Interviewer: A tryptophan sits on a strand of our target, a UDP-glycosyltransferase 87A2-like protein from rosids.

The target sequence is: MDTIMAVGQRPTKLFHVVAVPYPGRGHVNPIMNFCKLLASKRDDLIITFVVTEEWLGFLGCDPKPNTIRFRTIPNVVPSELIRGADFAGFYEAVMTKMEAPFEKLLNEIAPPATTVIADTELPWAVTVGNRRNIPVASVWTMSASIFLHGYIRHFVGMLIYFIFL

The starting 86-residue minibinder is: MPPSSLVYINSDIFDDELIKFIESKFNKSDSGAAAMAIIFEDGDGNKVFLELNDDDDDDDDDEEARDDFLDVVLFIMERFAEHRRR

Predicted starting complex, target first:
């Protein structure tokens, strides 16, 4: 006998977020914590958290939901352990060397990403999302909220945020 | 104490009724500080800007406002993703 009548059983739509934090202390953990909160709200949400190989090692076996998984890009930026000795060099490497490995990863990932969550410090993530036809949510997790002094609410452009940092 | 702010929305993804629904979840308050900000965008010029306001002072127990914010974030992300599929 058959068990037809699959009425109302639609396939669940794919909801796959690829998240990429700025690869430094003060950015990786807040973005991960944000992802954990999103995953706690939705069982159908898959989150791929993209870090450098070094950062995967730092995160180790920390507890996380089953729906959050890691993927890595190569260590194309200097070590976090020495970032304080050359902050500008670290920042330049983030701005110039992470875009291509990240886009390559997006092209390989399965199931395909439906959304990218990116740190606001990674403007190249928006560029990649636009090239790949993937919407991007740029997240600022403000460990110091003082840069939002109210004047920003009068502007529509986001570039003004960076003038004060 | 306002939990969240919708800074602006410029999008064809959300009709007037959905925009009103999103706005009903947010107080349009001019808080001086935000604990989190999110900019949703795609390549077609659709954009939404949200803030989660920092509730300062004595009570550090604002799980409900954060919970509502997360629900709205997930709703907006899903709508952007659905729009890109079509």
């Amino acid at each position: 006998m058959d068990t037809i009548m699959a009425v109302g059983q639609r396939p669940t739509k794919l909801f796959h977020v690829v998240a990429v934090p700025y690869p430094g202390r003060g950015h990786v953990n807040p973005i991960m914590n944000f992802c954990k909160l999103l995953a706690s709200k939705r069982d159908d949400l898959i989150i791929t958290f993209v870090v450098t190989e070094e950062w995967l090692g730092f995160l180790g076996c920390d507890p996380k939901p089953n729906t959050i998984r890691f993927r890595t890009i190569p260590n194309v930026v200097p070590s976090e352990l020495i970032r304080g000795a050359d902050f500008a060099g670290f920042y330049e490497a983030v701005m110039t060397k992470m875009e291509a490995p990240f886009e390559k990863l997006l092209n390989e990932i399965a199931p395909p990403a439906t959304t990218v969550i990116a740190d606001t410090e990674l403007p190249w993530a928006v560029t990649v999302g636009n090239r790949r036809n993937i919407p991007v949510a740029s997240v600022w997790t403000m460990s110091a909220s003082i840069f939002l002094h109210g004047y920003i609410r009068h502007f529509v452009g986001m570039l003004i945020y960076f003038i004060f940092l | 104490m306002p939990p969240s702010s919708l800074v602006y929305i410029n999008s064809d993804i959300f009709d007037d009724e959905l925009i009103k629904f999103i706005e009903s979840k947010f107080n349009k308050s001019d808080s001086g500080a935000a604990a989190m900000a999110i900019i949703f965008e795609d390549g077609d010029g659709n954009k939404v800007f949200l803030e989660l306001n920092d509730d300062d002072d004595d009570d550090d127990d604002d799980e409900e406002a954060r919970d509502d914010f997360l629900d709205v974030v997930l709703f907006i992300m899903e709508r952007f993703a659905e729009h890109r599929r079509r």

How do they meet?

Designer: The binder's second strand pairs with the target strand carrying that tryptophan, Trp140, while its second helix lies against the target's Phe34, Leu38 and Lys41. All structures and binding changes here are computed, with no measurement to confirm them.

Interviewer: Is a binder with tyrosine in place of Phe40 worse at binding?

Designer: Yes, it is predicted to be far worse. Phe40 rests on the target's Ala137, and the mutant cannot be placed reliably. The added hydroxyl may be hard to bury there.

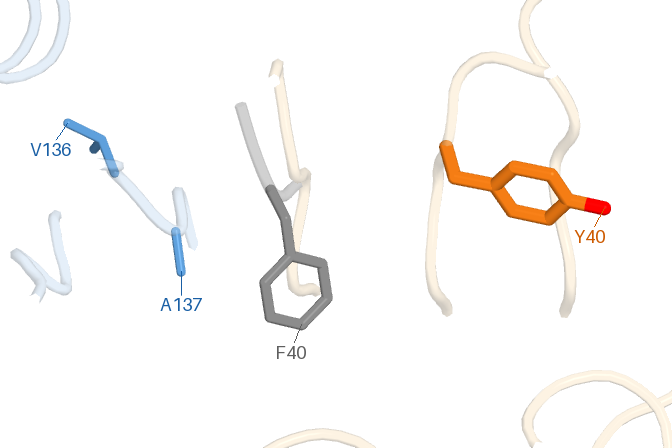
Tyrosine (orange) in place of Phe40 (gray), with the target's Val136 and Ala137 (blue). Throughout, dashed lines are the polar contacts of just the one model drawn; the text follows the consensus of the predictions, so the two can differ.

Interviewer: With valine in place of Ile38, would binding suffer?

Designer: No, it is expected to hold steady. Valine still reaches the target's Phe34 and Val139, so a smaller hydrophobic residue seems sufficient. The parent sequence, our best so far, changes only when a mutant beats it.

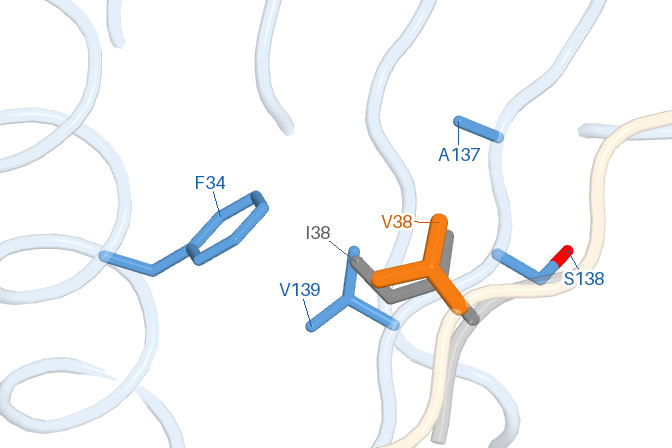
Valine in place of Ile38, with the target's Phe34 and Val139.

Interviewer: Does alanine in place of Glu41 make a weaker or stronger partner?

Designer: Weaker, by prediction. The backbone hydrogen bond to the target's Val136 survives, but contact with its Val126 disappears and the binder shifts. Glutamate's carbon stem probably supplies packing that alanine cannot.

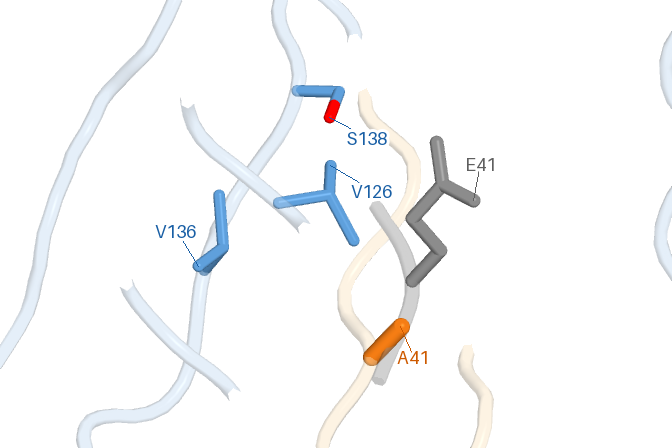
Alanine in place of Glu41, with the target's Val126 and Val136.

Interviewer: How well does it bind with serine in place of Ala37, lysine in place of Ile38, phenylalanine in place of Glu51 and histidine in place of Asp67?

Designer: Far less well, the predictions say. The binder sits differently, losing its backbone bond to the target's Trp140, position 38's hydrophobic contacts, and the salt bridges from Glu51 and Asp67. Lysine in a nonpolar spot is a plausible cause, but no mutation is isolated.

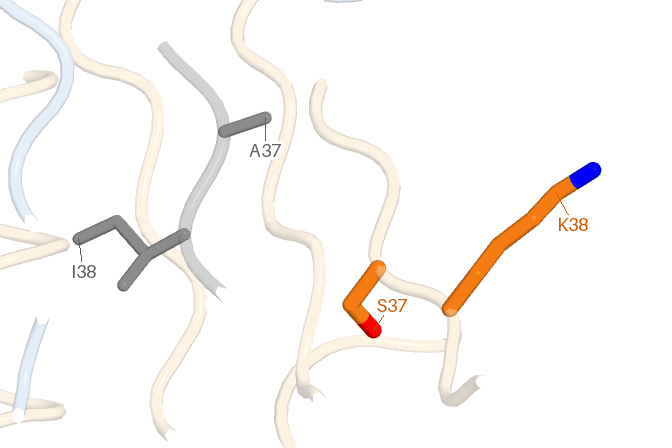
Lysine in place of Ile38 and serine in place of Ala37.

Interviewer: What happens with leucine in place of Ala33, tyrosine in place of Phe49, glycine in place of Ala81 and glutamate in place of Arg85?

Designer: Predicted binding stays level. Positions 49 and 81 let go of the target's Ile152 and Thr114, while position 85 trades a hydrogen bond to its Leu14 for a salt bridge with its Lys13. Gains and losses may cancel.

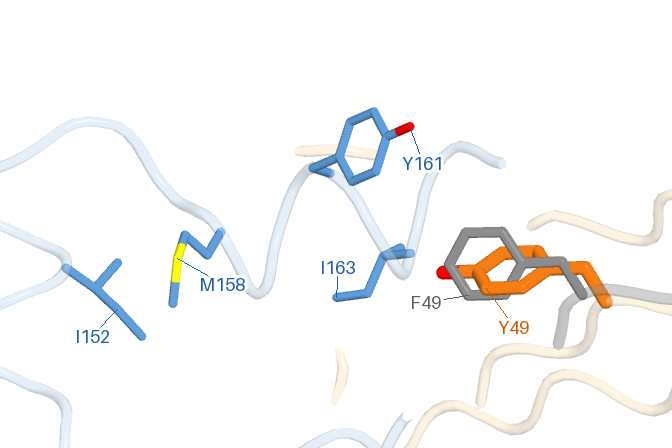
Tyrosine in place of Phe49, with the target's Ile152, Met158, Tyr161 and Ile163.

Interviewer: Is the mutant with glutamate in place of Asp30 a better binder than the parent sequence?

Designer: No, they are modelled as on par. This loop position loses its salt bridge to the target's Arg153, which suggests that pairing contributes little.

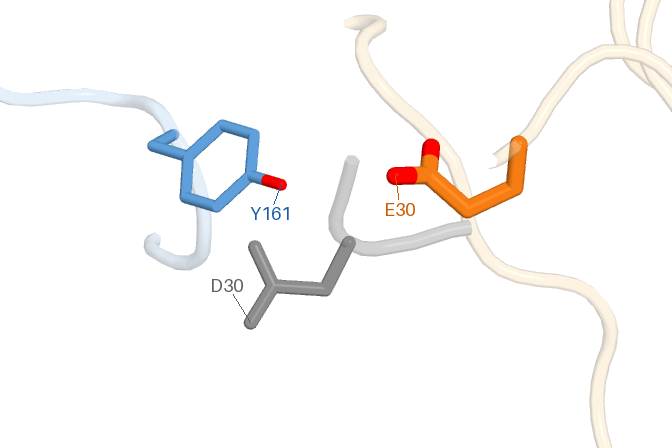
Glutamate in place of Asp30, with the target's Tyr161.

Interviewer: Is binding worse with tryptophan in place of Tyr8?

Designer: No, it is computed to be equivalent. The ring moves from the target's Val156 to its Ile160 and Ile163, apparently an even exchange of hydrophobic contacts.

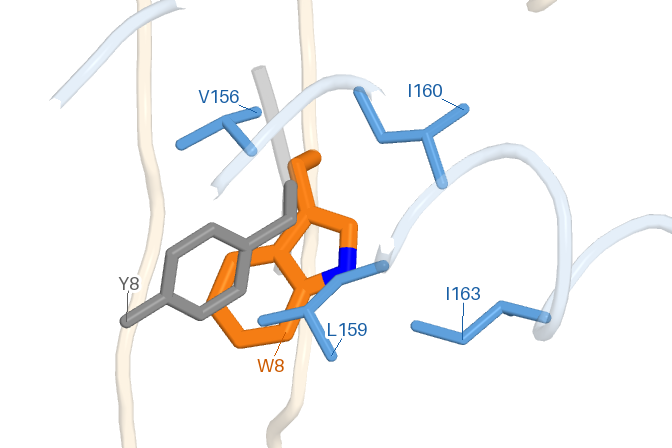
Tryptophan in place of Tyr8, with the target's Val156, Ile160 and Ile163.

Interviewer: Would binding suffer with serine in place of Ile39, tyrosine in place of Met77, valine in place of Arg85 and tryptophan in place of Arg86?

Designer: Yes, predicted binding suffers badly, and no dependable arrangement emerges. Flexible Met77 fits among the target's Phe15, Thr115 and Ile117, where a rigid ring might clash, and serine might destabilize the pairing strand. Their effects cannot be separated.

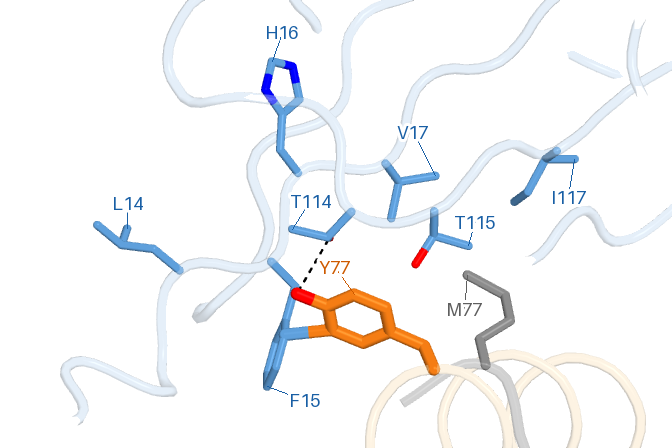
Tyrosine in place of Met77, with the target's Phe15, Thr115 and Ile117.

Interviewer: Is the binder weaker or stronger with serine in place of Asp67?

Designer: Neither, according to the model. A hydrogen bond replaces the salt bridge to the target's Lys41. The binder's Asp71 also pairs with that lysine, perhaps making this charge dispensable.

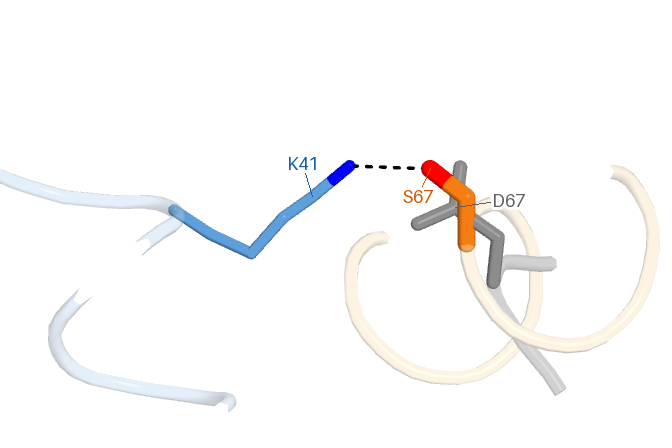
Serine in place of Asp67, with the target's Lys41.

Interviewer: With threonine in place of Ile38, how well does it bind?

Designer: It is predicted to bind far less well, with no trustworthy placement. Threonine has nearly the shape of the tolerated valine, so the likely problem is its polar hydroxyl against the target's Phe34 and Val139.

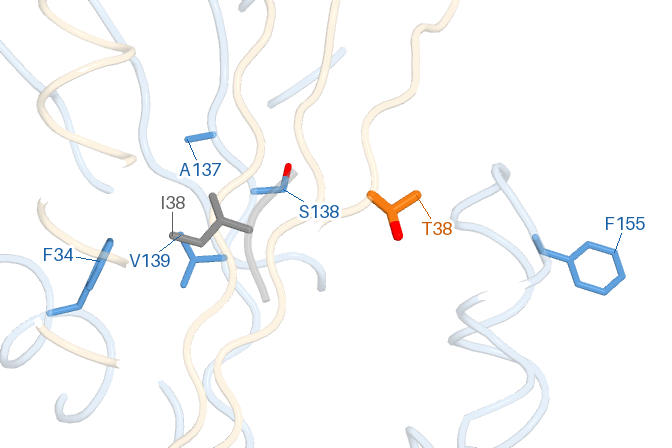
Threonine in place of Ile38, with the target's Phe34, Ala137 and Val139.

Interviewer: What happens with aspartate in place of Ala37, tyrosine in place of Phe40, lysine in place of Glu51 and alanine in place of Leu70?

Designer: Modelled binding deteriorates sharply. The binder reorients, and positions 37, 40 and 51 lose the target's Trp140, Ala137 and Arg153, although Ala70 keeps leucine's partners. The tyrosine, damaging alone, may be explanation enough.

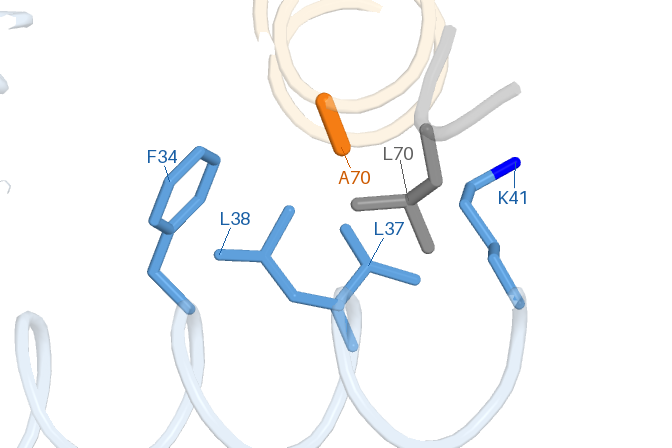
Alanine in place of Leu70, with the target's Phe34, Leu37 and Lys41.

Interviewer: Is it a better binder with leucine in place of Pro3, proline in place of Ala34, threonine in place of Ile39 and arginine in place of Gly43?

Designer: Yes, it is predicted to be better, and it becomes the parent sequence. The binder shifts, and Pro34 settles against the target's Trp140. Arg43 keeps glycine's backbone bond to the target's Asn130, leans on that residue, and both touches and hydrogen-bonds to its Asn133. Thr39 preserves the strand pairing, while Leu3 makes no lasting contact. Proline and arginine look the likeliest contributors, though neither is tested alone.

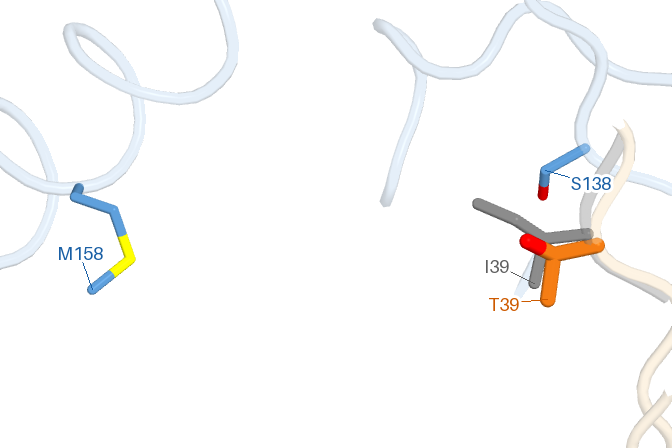
Threonine in place of Ile39, with the target's Ser138 and Met158.

Interviewer: Is the mutant with alanine in place of Arg84 worse than this new parent sequence?

Designer: No, its computed binding is equivalent. Alanine loses the hydrogen bond to the target's Ala113, but still touches its Pro135 and bonds through the backbone to its Asn133. The long side chain seems optional.

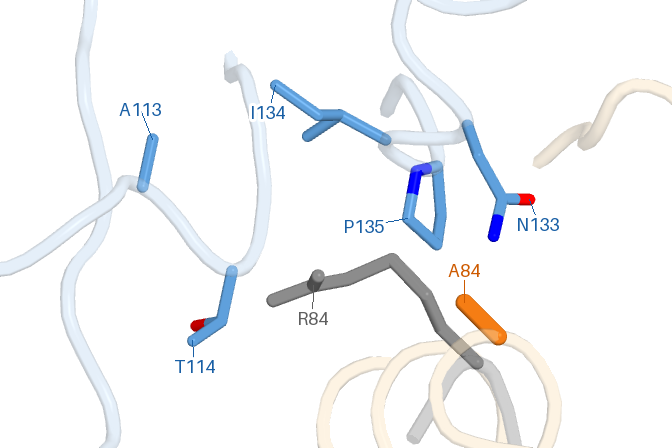
Alanine in place of Arg84, with the target's Ala113, Asn133 and Pro135.

Interviewer: Would binding suffer with phenylalanine in place of Met36, leucine in place of Ala37, phenylalanine in place of Val73 and leucine in place of Arg84?

Designer: Yes, it is expected to. Phe73 gains hydrophobic contacts, but the binder shifts, Pro34 leaves the target's Trp140, and Ala35 loses its backbone bond to the target's Met142. The combined bulk may pry that end of the strand away.

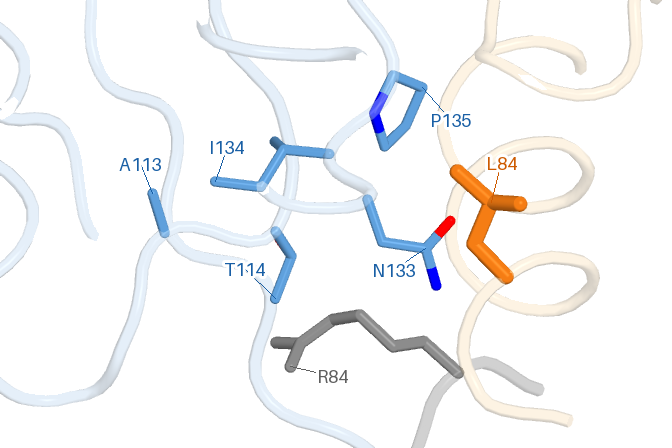
Leucine in place of Arg84, with the target's Asn133, Ile134 and Pro135.

Interviewer: Does serine in place of Ala37, by itself, make a weaker or stronger partner?

Designer: Apparently neither, in the predictions. The bond to the target's Trp140 runs through the backbone, and serine keeps it. That suggests the earlier mutant containing this serine suffers mainly from its other mutations.

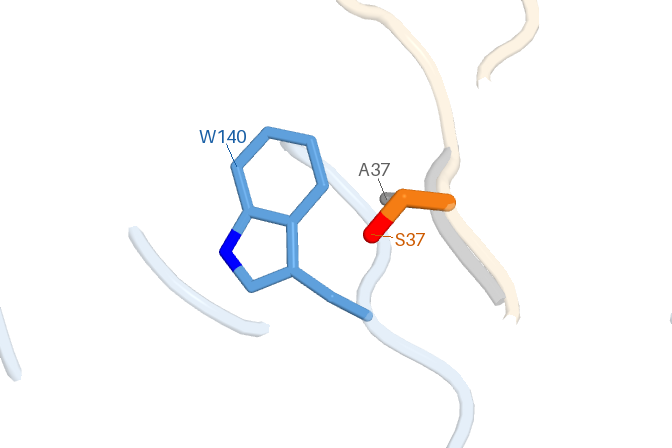
Serine in place of Ala37, with the target's Trp140.

Interviewer: How well does it bind with aspartate in place of Leu18?

Designer: Better than before, by prediction, so the mutation is kept. Neither residue at this position in the binder's first helix makes a stable contact with the target, so the contacts do not explain the gain.

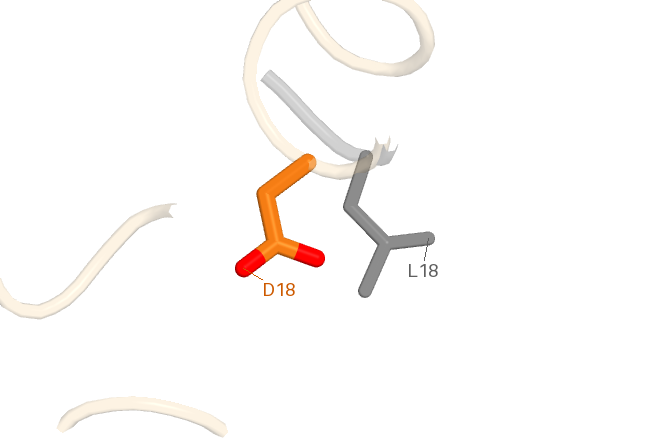
Aspartate in place of the binder's Leu18.

Interviewer: Which design is best overall?

Designer: That one, which carries Leu3, Asp18, Pro34, Thr39 and Arg43. It is predicted to bind better than the starting design, with a confidently modelled interface.

Its sequence is: MPLSSLVYINSDIFDDEDIKFIESKFNKSDSGAPAMAITFEDRDGNKVFLELNDDDDDDDDDEEARDDFLDVVLFIMERFAEHRRR

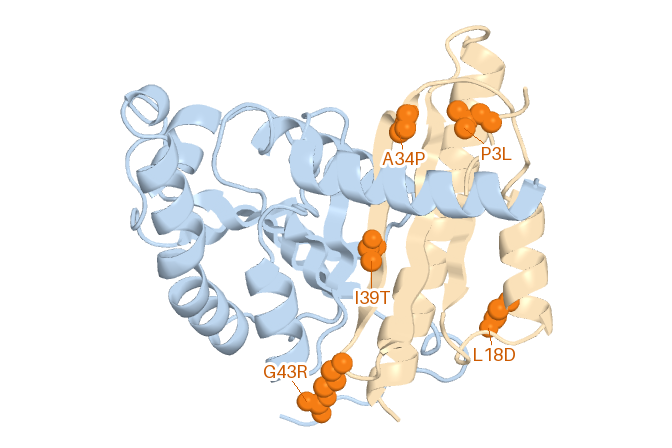
The final complex, with the target pale blue, the binder pale orange and side chains that differ from the start as orange spheres.

Interviewer: What does this target want from a binder?

Designer: The predictions favor a strand whose positions 35, 37, 39 and 41 pair with the target backbone from Met142 to Val136. Along it, they prefer isoleucine or valine at 38, phenylalanine at 40, and a side chain at 41 long enough to reach the target's Val126. Pro34 and Arg43 add contacts at either end, though they are favored only as part of a group. On the helix, Leu70, Leu74, Met77 and Phe80 supply hydrophobic packing, and Asp71 meets the target's Lys41. Away from the interface, aspartate is preferred to leucine at 18.

Binder positions 8, 30, 67 and 84 tolerate the single mutations tried. The predictions argue against polar groups at 38 or 40 and, less specifically, against adding several bulky residues to the interface together.